# Side-chain swaps in a minibinder against a bacterial ABC transporter-like protein

This site on a bacterial ABC transporter-like protein posed a problem of mixed chemistry. Aromatic and aliphatic side chains lay among lysines, carboxylates and exposed loop backbone, so a binder had to cover greasy surface without leaving polar groups stranded.

The target sequence: MIEIVGLTKVFSEKIIAVDNIDLKINEGKVVGFLGPNGAGKTTTLNMIVGLCKPTSGKIFINGIDVREEPEKVKKVIGFVPDEPLLFEKITGISYLNFICDIFEVPLEERRKRGGWLLQAFKLLDAIKDPISTYSHGMRQKLALISALIHKPKILILDEPIVGLDPESASILKQIMKRHASNGNLVFFTTHIMEIAEKICDEIAIIDKGKIVFQGTINELRQLKGDKSLEQLFLEVTKSENEEIDFSFLD

The starting binder, three helices in 68 residues: SILERIRAVKKKLDAAVVKNGSSSKEGRERLKRFVRRELGKFEDIADEMDEEARKELQKFKAQHWALL

Predicted complex (target, then binder):
């Protein structure tokens, strides 16, 4: 469970990145965190995982304050940032073992879970190669494998599907759904409404640092009409009701 | 510049991971302390950086989350 109470982040007197938000996200769900670029998505995720100190408010992971017991919280989180990995001089297998050492993953679990994950993401043949030879998609796959191998309860994924080939994106979506069906939690960001519509049990929409909706897509449709999530998202995140004059195309 | 300092720390960290990464528990703890110390130098000014420097620092921290 993730609980966010009165969370605010200010970077300068003029930049309020997150503005007094409240969120409660229960286990057993795939939850999409939606919003325009610059709305506060990555800043919120960074505060949840302990990379960014809140200006005010509290964050609890399974009842544990992330600021008071960060090592305890870290053990239950699998985190993939938007732009993973810069260890270009080591091999993929050395990186994976390094992560496993940090999280104290037993050797038997590395072989079993690592083998399955490497086969599923089709990275087994490349794992012995230097990360410097990896494409962006291969780096994303290695980051996902590394986040999953220590058996986290909570997956926190920042734009995890961007840059994946269709097969790997399908595998990730299946992993996300299975993780939730096992009573665990997936909290991920995306700007791609079609993906959120297909896989999310719930959504939260952030705009200009404020939560403007939390609930199911069906609940949002009951409030705003039977429309695509993309249309509903645009209605909820509009600051002004302006129409663009396209006569410049004439 | 702050961006040059961030890039210098990235270079130091890459070298430290190659040299000390998963060799021992003591090596990993030294690496954790090194990362936390180097990033601590930026914490006092993190919220006052320009947007480009702030985003670069957060990206660097996120990439090394396991060590922090």
């Amino acid at each position: 469970m993730i609980e966010i109470v009165g969370l605010t982040k200010v970077f300068s007197e003029k930049i309020i990145a997150v503005d007094n938000i409240d969120l409660k996200i229960n286990e057993g769900k795939v939850v999409g965190f939606l919003g325009p670029n610059g709305a506060g998505k990555t800043t919120t995720l960074n505060m949840i995982v302990g990379l960014c100190k809140p200006t005010s408010g509290k964050i609890f992971i399974n009842g544990i304050d992330v600021r008071e017991e960060p090592e305890k919280v870290k053990k239950v989180i699998g985190f993939v940032p938007d732009e993973p990995l810069l260890f270009e001089k080591i091999t993929g297998i050395s990186y994976l073992n390094f992560i496993c050492d940090i999280f104290e993953v037993p050797l038997e679990e590395r072989r079993k879970r690592g083998g399955w994950l490497l086969q599923a993401f089709k990275l087994l043949d490349a794992i012995k190669d230097p990360i410097s030879t990896y494409s962006h998609g291969m780096r994303q796959k290695l980051a996902l494998i590394s986040a999953l191998i220590h058996k986290p309860k909570i997956l926190i994924l920042d734009e995890p599907i961007v840059g994946l080939d269709p097969e790997s994106a399908s595998i990730l979506k299946q992993i996300m759904k299975r993780h939730a069906s096992n009573g665990n939690l997936v909290f991920f960001t995306t700007h791609i409404m079609e993906i959120a519509e297909k896989i999310c049990d719930e959504i939260a929409i952030i705009d200009k640092g404020k939560i403007v909706f939390q609930g199911t897509i069906n609940e949002l449709r009951q409030l705003k009409g039977d429309k695509s999530l993309e249309q509903l998202f645009l209605e909820v995140t509009k600051s002004e009701n302006e129409e663009i004059d396209f006569s410049f195309l004439d | 510049s702050i961006l040059e300092r961030i890039r210098a720390v990235k270079k130091k960290l890459d070298a430290a991971v190659v040299k000390n990464g998963s060799s021992s528990k003591e090596g990993r703890e030294r690496l954790k302390r090194f990362v936390r110390r180097e990033l601590g130098k930026f914490e006092d000014i993190a919220d006052e950086m320009d947007e480009e420097a702030r985003k670069e620092l957060q990206k660097f921290k996120a990439q090394h989350w396991a060590l922090l």

Nothing here was measured: the structures were computer models, and the binding effects were predicted from their interfaces. Each step made several swaps in the template, the best design so far, and was judged against it.

## Step 1: D14K+K32G+R54G

The binder's D14 grazed target L86 and F87, its K32 sat near target K74, and its R54 lay against target F11. Together, the swaps were predicted to be severely damaging. K14 only brushed target E88, and neither glycine held a contact. Losing the F11 packing and putting flexible glycines into two helices probably outweighed any relief of lysine repulsion.

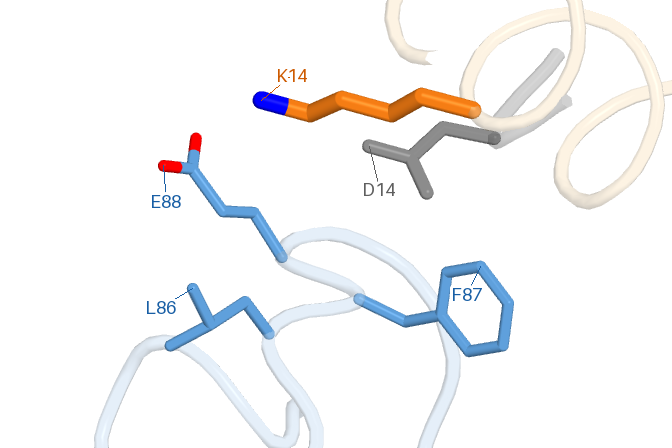
D14K beside target L86, F87 and E88, with the old side chain gray, the new one orange and target residues blue. The close-ups each come from a single predicted structure, whose polar contacts are dashed; a bond that most other predictions lack is treated as absent in the text.

## Step 2: S22N+E48D+A66V

In the binder's loops, S22 touched target F98 and E48 skimmed target F11. On helix 3, A66 met target I102 and F103, its backbone bonding to K74. The variant was computed to be neutral. V66 added target I99 but lost that bond, while N22 left F98 and D48 reached target S12, apparently an even trade.

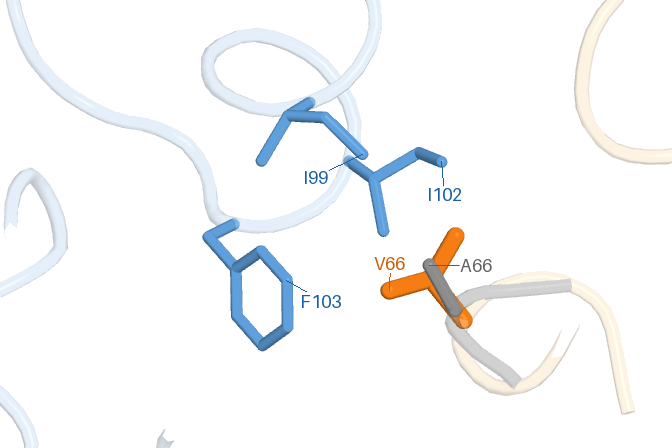
A66V with target I99, I102 and F103.

## Step 3: L13W+W65E

Binder L13 rested on target F87. W65, on helix 3, lay among target V49, L51, K74, I77, F79 and F103, hydrogen-bonding to the V49 backbone. This design was expected to be a much weaker binder. W13 still met F87, but E65 kept only L51 and F79. The likeliest cost was replacing an indole with a charge in a largely nonpolar pocket.

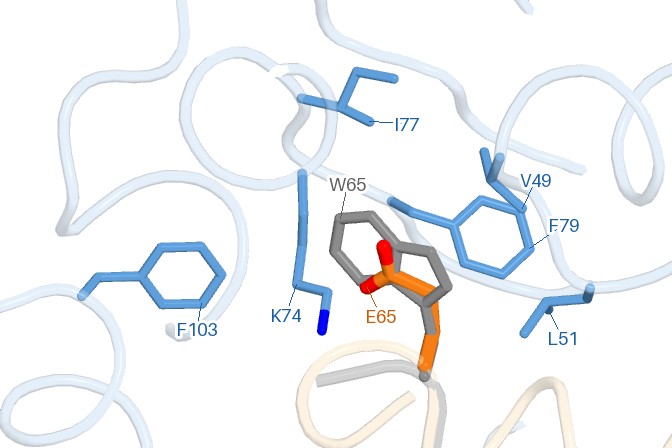
W65E among target V49, L51, K74, I77, F79 and F103.

## Step 4: R28K+Q58E+W65V

The binder's R28 formed a salt bridge with target D101, its Q58 hydrogen-bonded to target N46, and its W65 filled the pocket. The set was computed to be strongly unfavorable. Both polar links disappeared, and V65 reached only target L51 and F79. Greasiness alone seemed a poor substitute for the indole, although the other swaps may have shared the blame.

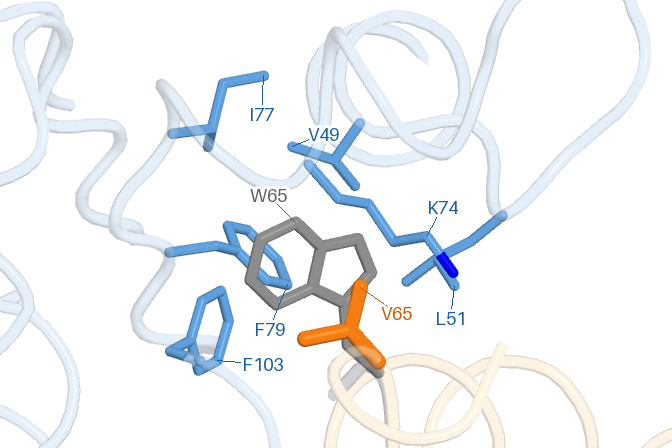
W65V among target V49, L51, K74, I77, F79 and F103.

## Step 5: S22L+A62D

Binder S22 contacted target F98, and binder A62 sat against target F79 and P81. Both swaps together were predicted to be tolerated, without gain, so the start remained the template. L22 kept F98, while D62 retained its neighbors and added target L51. The contacts did not explain why a carboxylate was accepted in such nonpolar company.

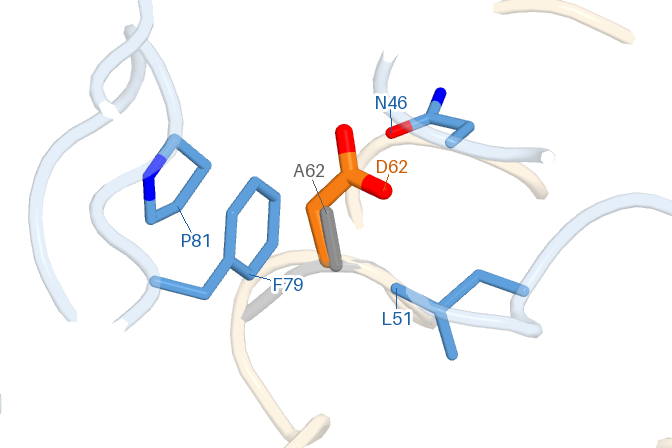
A62D near target N46, L51, F79 and P81.

## Step 6: V17L+R36N

On helix 1, V17 touched target F87 and I90. On helix 2, R36 paired with target E71 but lay near the positive K74. The variant was expected to be a stronger binder and became the template. L17 spanned target F87 and F98, N36 left the interface, and binder K32 took over the E71 bridge. Either the new packing or reduced repulsion could have helped.

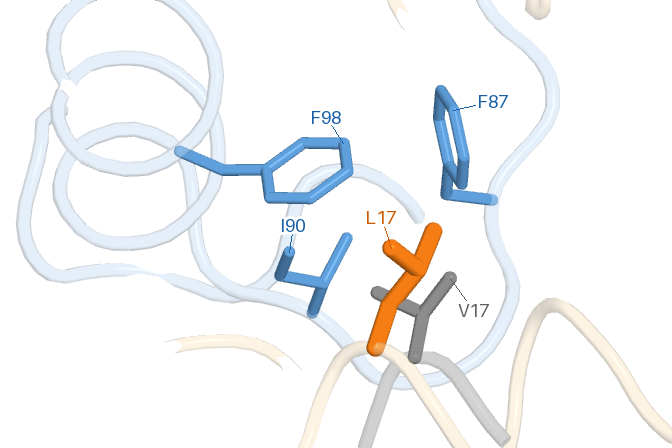
V17L with target F87, I90 and F98.

## Step 7: R28E+Q63M+L68S

Binder R28 now leaned on target F98 and D101. Q63 lay against target L86 and F87, bonding to the L86 backbone, and the binder's last residue, L68, grazed target E71 and K74. The combination was predicted to be highly damaging. M63 kept the packing without the bond, E28 shifted to target I102, and the S68 backbone bonded to K74. An acid near D101 and the missing L86 bond were plausible costs.

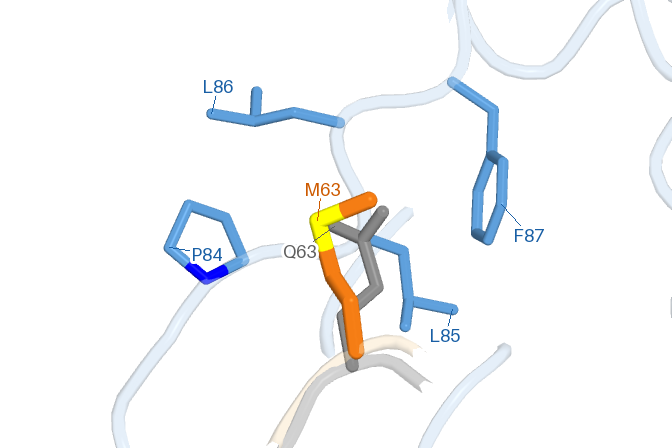
Q63M beside target P84, L85, L86 and F87.

## Step 8: D14Y+W65D

Binder D14 lightly touched target F87 and E88, while binder W65 still occupied its pocket. A far weaker binder was expected from this pair. Y14 spread over target F87, K89 and I90, but D65 held only target L51 and F79. As with glutamate and valine, the vacated pocket was the likely problem.

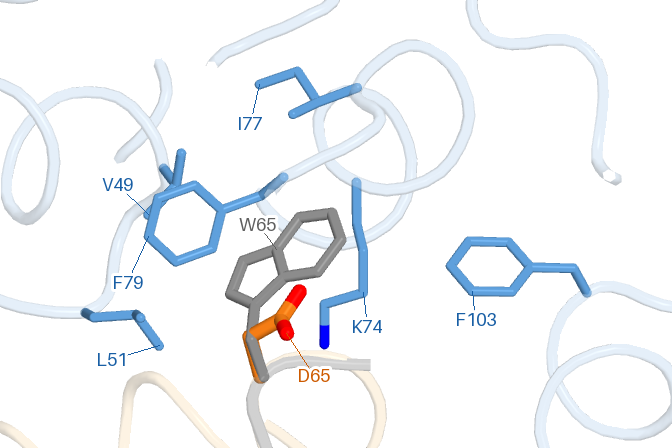
W65D among target V49, L51, K74, I77, F79 and F103.

## Step 9: I2D+A66V

The binder's I2 lay off the interface, and its A66 touched target F103 and bonded through its backbone to K74. The effect was computed to be negligible, and the template stayed. D2 found no partner. V66 added target I99 and I102 while binder W65 lost F103, as in step 2, suggesting that packing was merely redistributed.

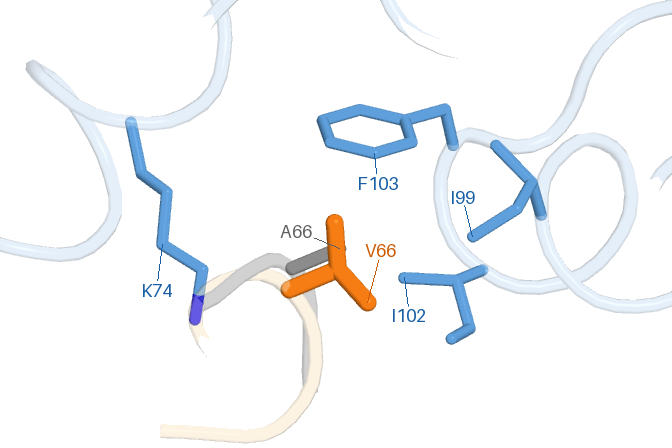
A66V with target K74, I99, I102 and F103.

## Step 10: K61M+A62L+L68H

Binder K61 lay along target L51 and bonded to its backbone, A62 touched target P81, and L68 sat loosely by target E71 and K74. These swaps were computed to be very unfavorable. M61 lost the hydrogen bond, L62 added target L51 and F79, and the H68 backbone bonded to K74. The lost bond, crowding at position 62 or the changed terminus might each have contributed.

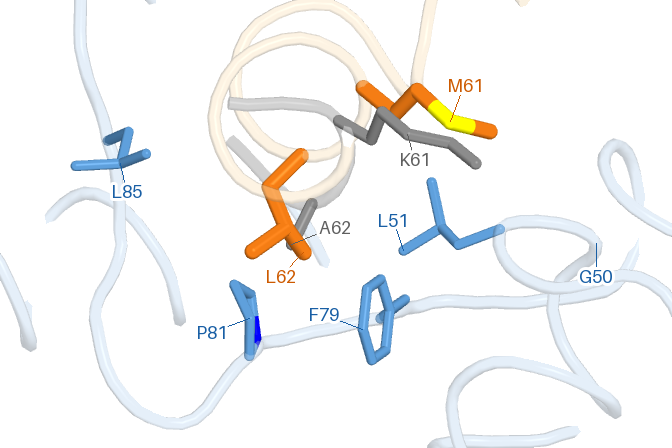
A62L and K61M near target G50, L51, F79, P81 and L85.

## Step 11: G21V+E48D+Q58M

The binder's loop residues G21 and E48 had no lasting contacts, and its Q58 only skirted target N46, L51 and C52. This set was predicted to be advantageous and was carried forward. V21 settled onto target S94 and F98, whereas D48 and M58 made only glancing contacts. Binder K25 and R28 gained salt bridges to target E104 and D101. Covering F98 with valine seemed the best explanation, though that swap was never tested alone.

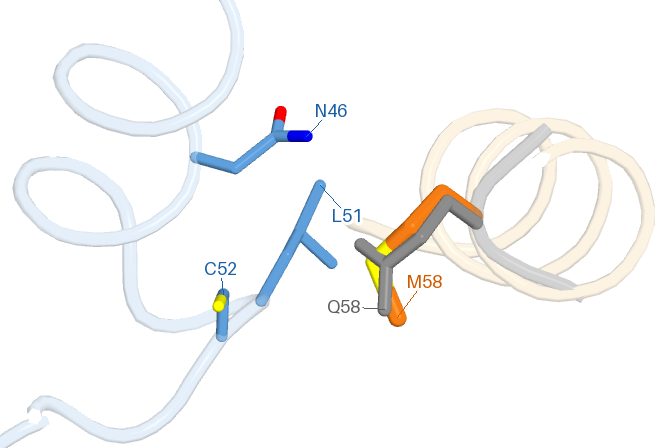
Q58M beside target N46, L51 and C52.

## Step 12: L17V+N36R

Binder L17 spanned target F87 and F98, and binder N36 had no steady partner. Reversing step 6 in this background was computed to be favorable, giving a new template. V17 held both aromatic rings, and R36 reclaimed target E71 from binder K32, despite nearby target K74. The preference evidently depended on context; perhaps, with V21 also covering F98, leucine's extra reach was no longer useful.

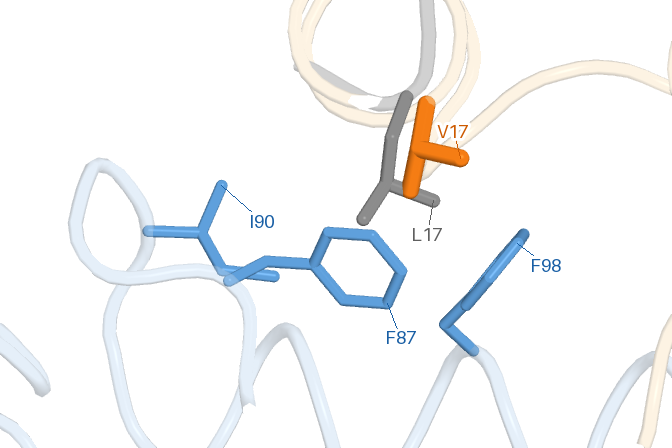
L17V with target F87, I90 and F98.

## Step 13: K10S+D48Q

The binder's K10 and D48 just brushed target L85 and S12, respectively. The pair was predicted to be tolerated, with no advantage, and was not kept. S10 lost touch, Q48 grazed target S12 and E13, and binder D47 lost a backbone bond to S12. Both positions appeared peripheral.

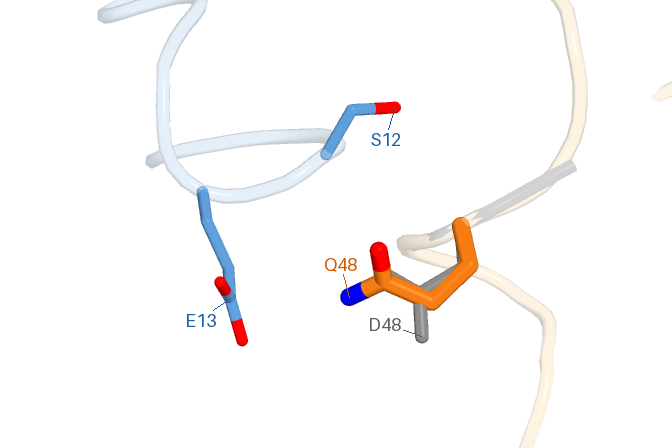
D48Q beside target S12 and E13.

## Step 14: K32V+H64N

Binder K32 lay at the edge of target E71 and I102, and binder H64 rested against target F87. The result was expected to be a weaker binder. N64 scarcely reached F87, and V32 only skimmed I102. Reduced cover of F87 was a likely cause, although both new residues also suit helices less well.

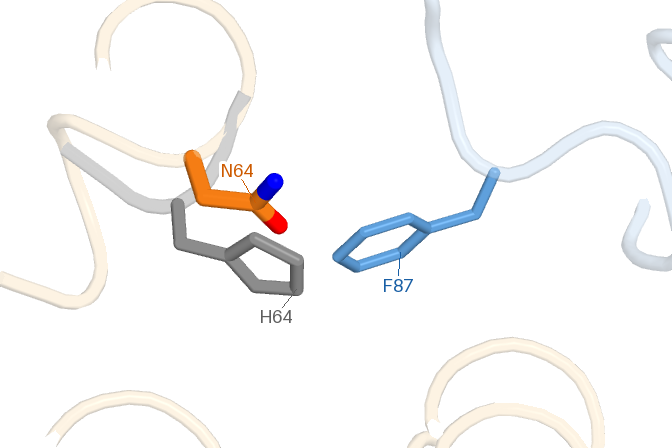
H64N beside target F87.

## Step 15: V17L+L68K

Binder V17 contacted target F87 and F98, while binder L68 hovered by target L51 and K74. The pair was predicted to be heavily damaging. L17 added target I90 and the K68 backbone bonded to K74, so the contacts did not explain the drop. Crowding near binder V21 or repulsion between the lysines was possible.

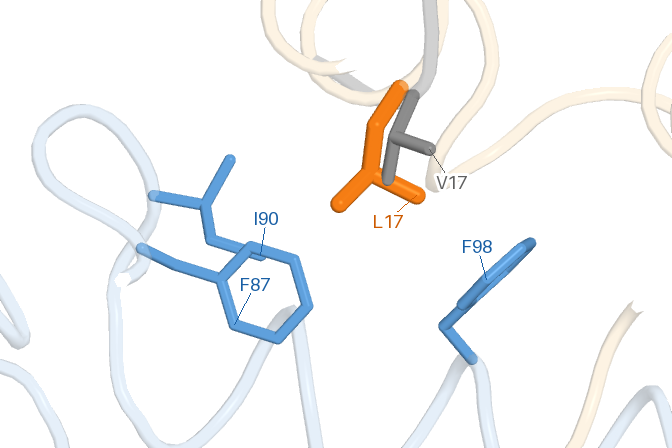
V17L with target F87, I90 and F98.

## The final design: G21V+E48D+Q58M

The best design was the template from step 12, expected to be a much stronger binder than the start. With step 6 undone, it differed only by G21V+E48D+Q58M.

Its sequence: SILERIRAVKKKLDAAVVKNVSSSKEGRERLKRFVRRELGKFEDIADDMDEEARKELMKFKAQHWALL

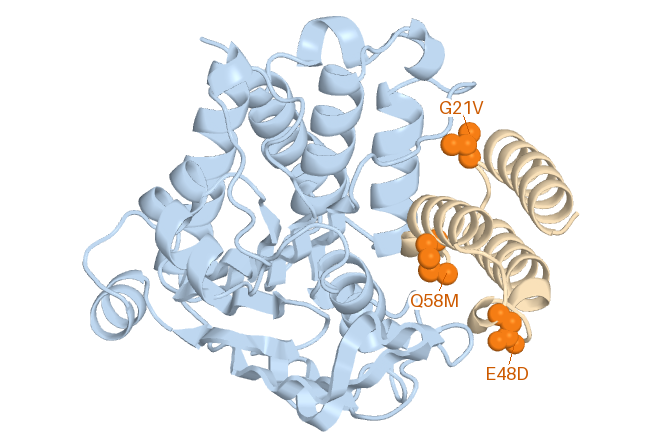
The final complex, with the target pale blue, the binder pale orange and side chains that differ from the start as orange spheres.

## What the target wanted

The predictions favored tryptophan at binder position 65, filling the pocket around target L51, I77 and F79 and bonding to the V49 backbone. Around target F87 and F98, they favored valines at binder positions 17 and 21, with histidine at 64. Hydrogen-bond donors at 61 and 63 suited the target's L51 and L86 backbones, while basic residues at 25, 28 and 36 matched target E104, D101 and E71. Binder R54 covered target F11, position 66 accepted alanine or valine, and positions 2, 10, 22 and 48 appeared permissive.

The predictions argued against smaller or acidic residues at 65, glycines within helices, an acid facing target D101, and methionine in place of the donors at 61 and 63. Every variant replacing binder L68 also fared much worse, despite that residue's sparse contacts. Because swaps always came in groups, each of these preferences remained an inference.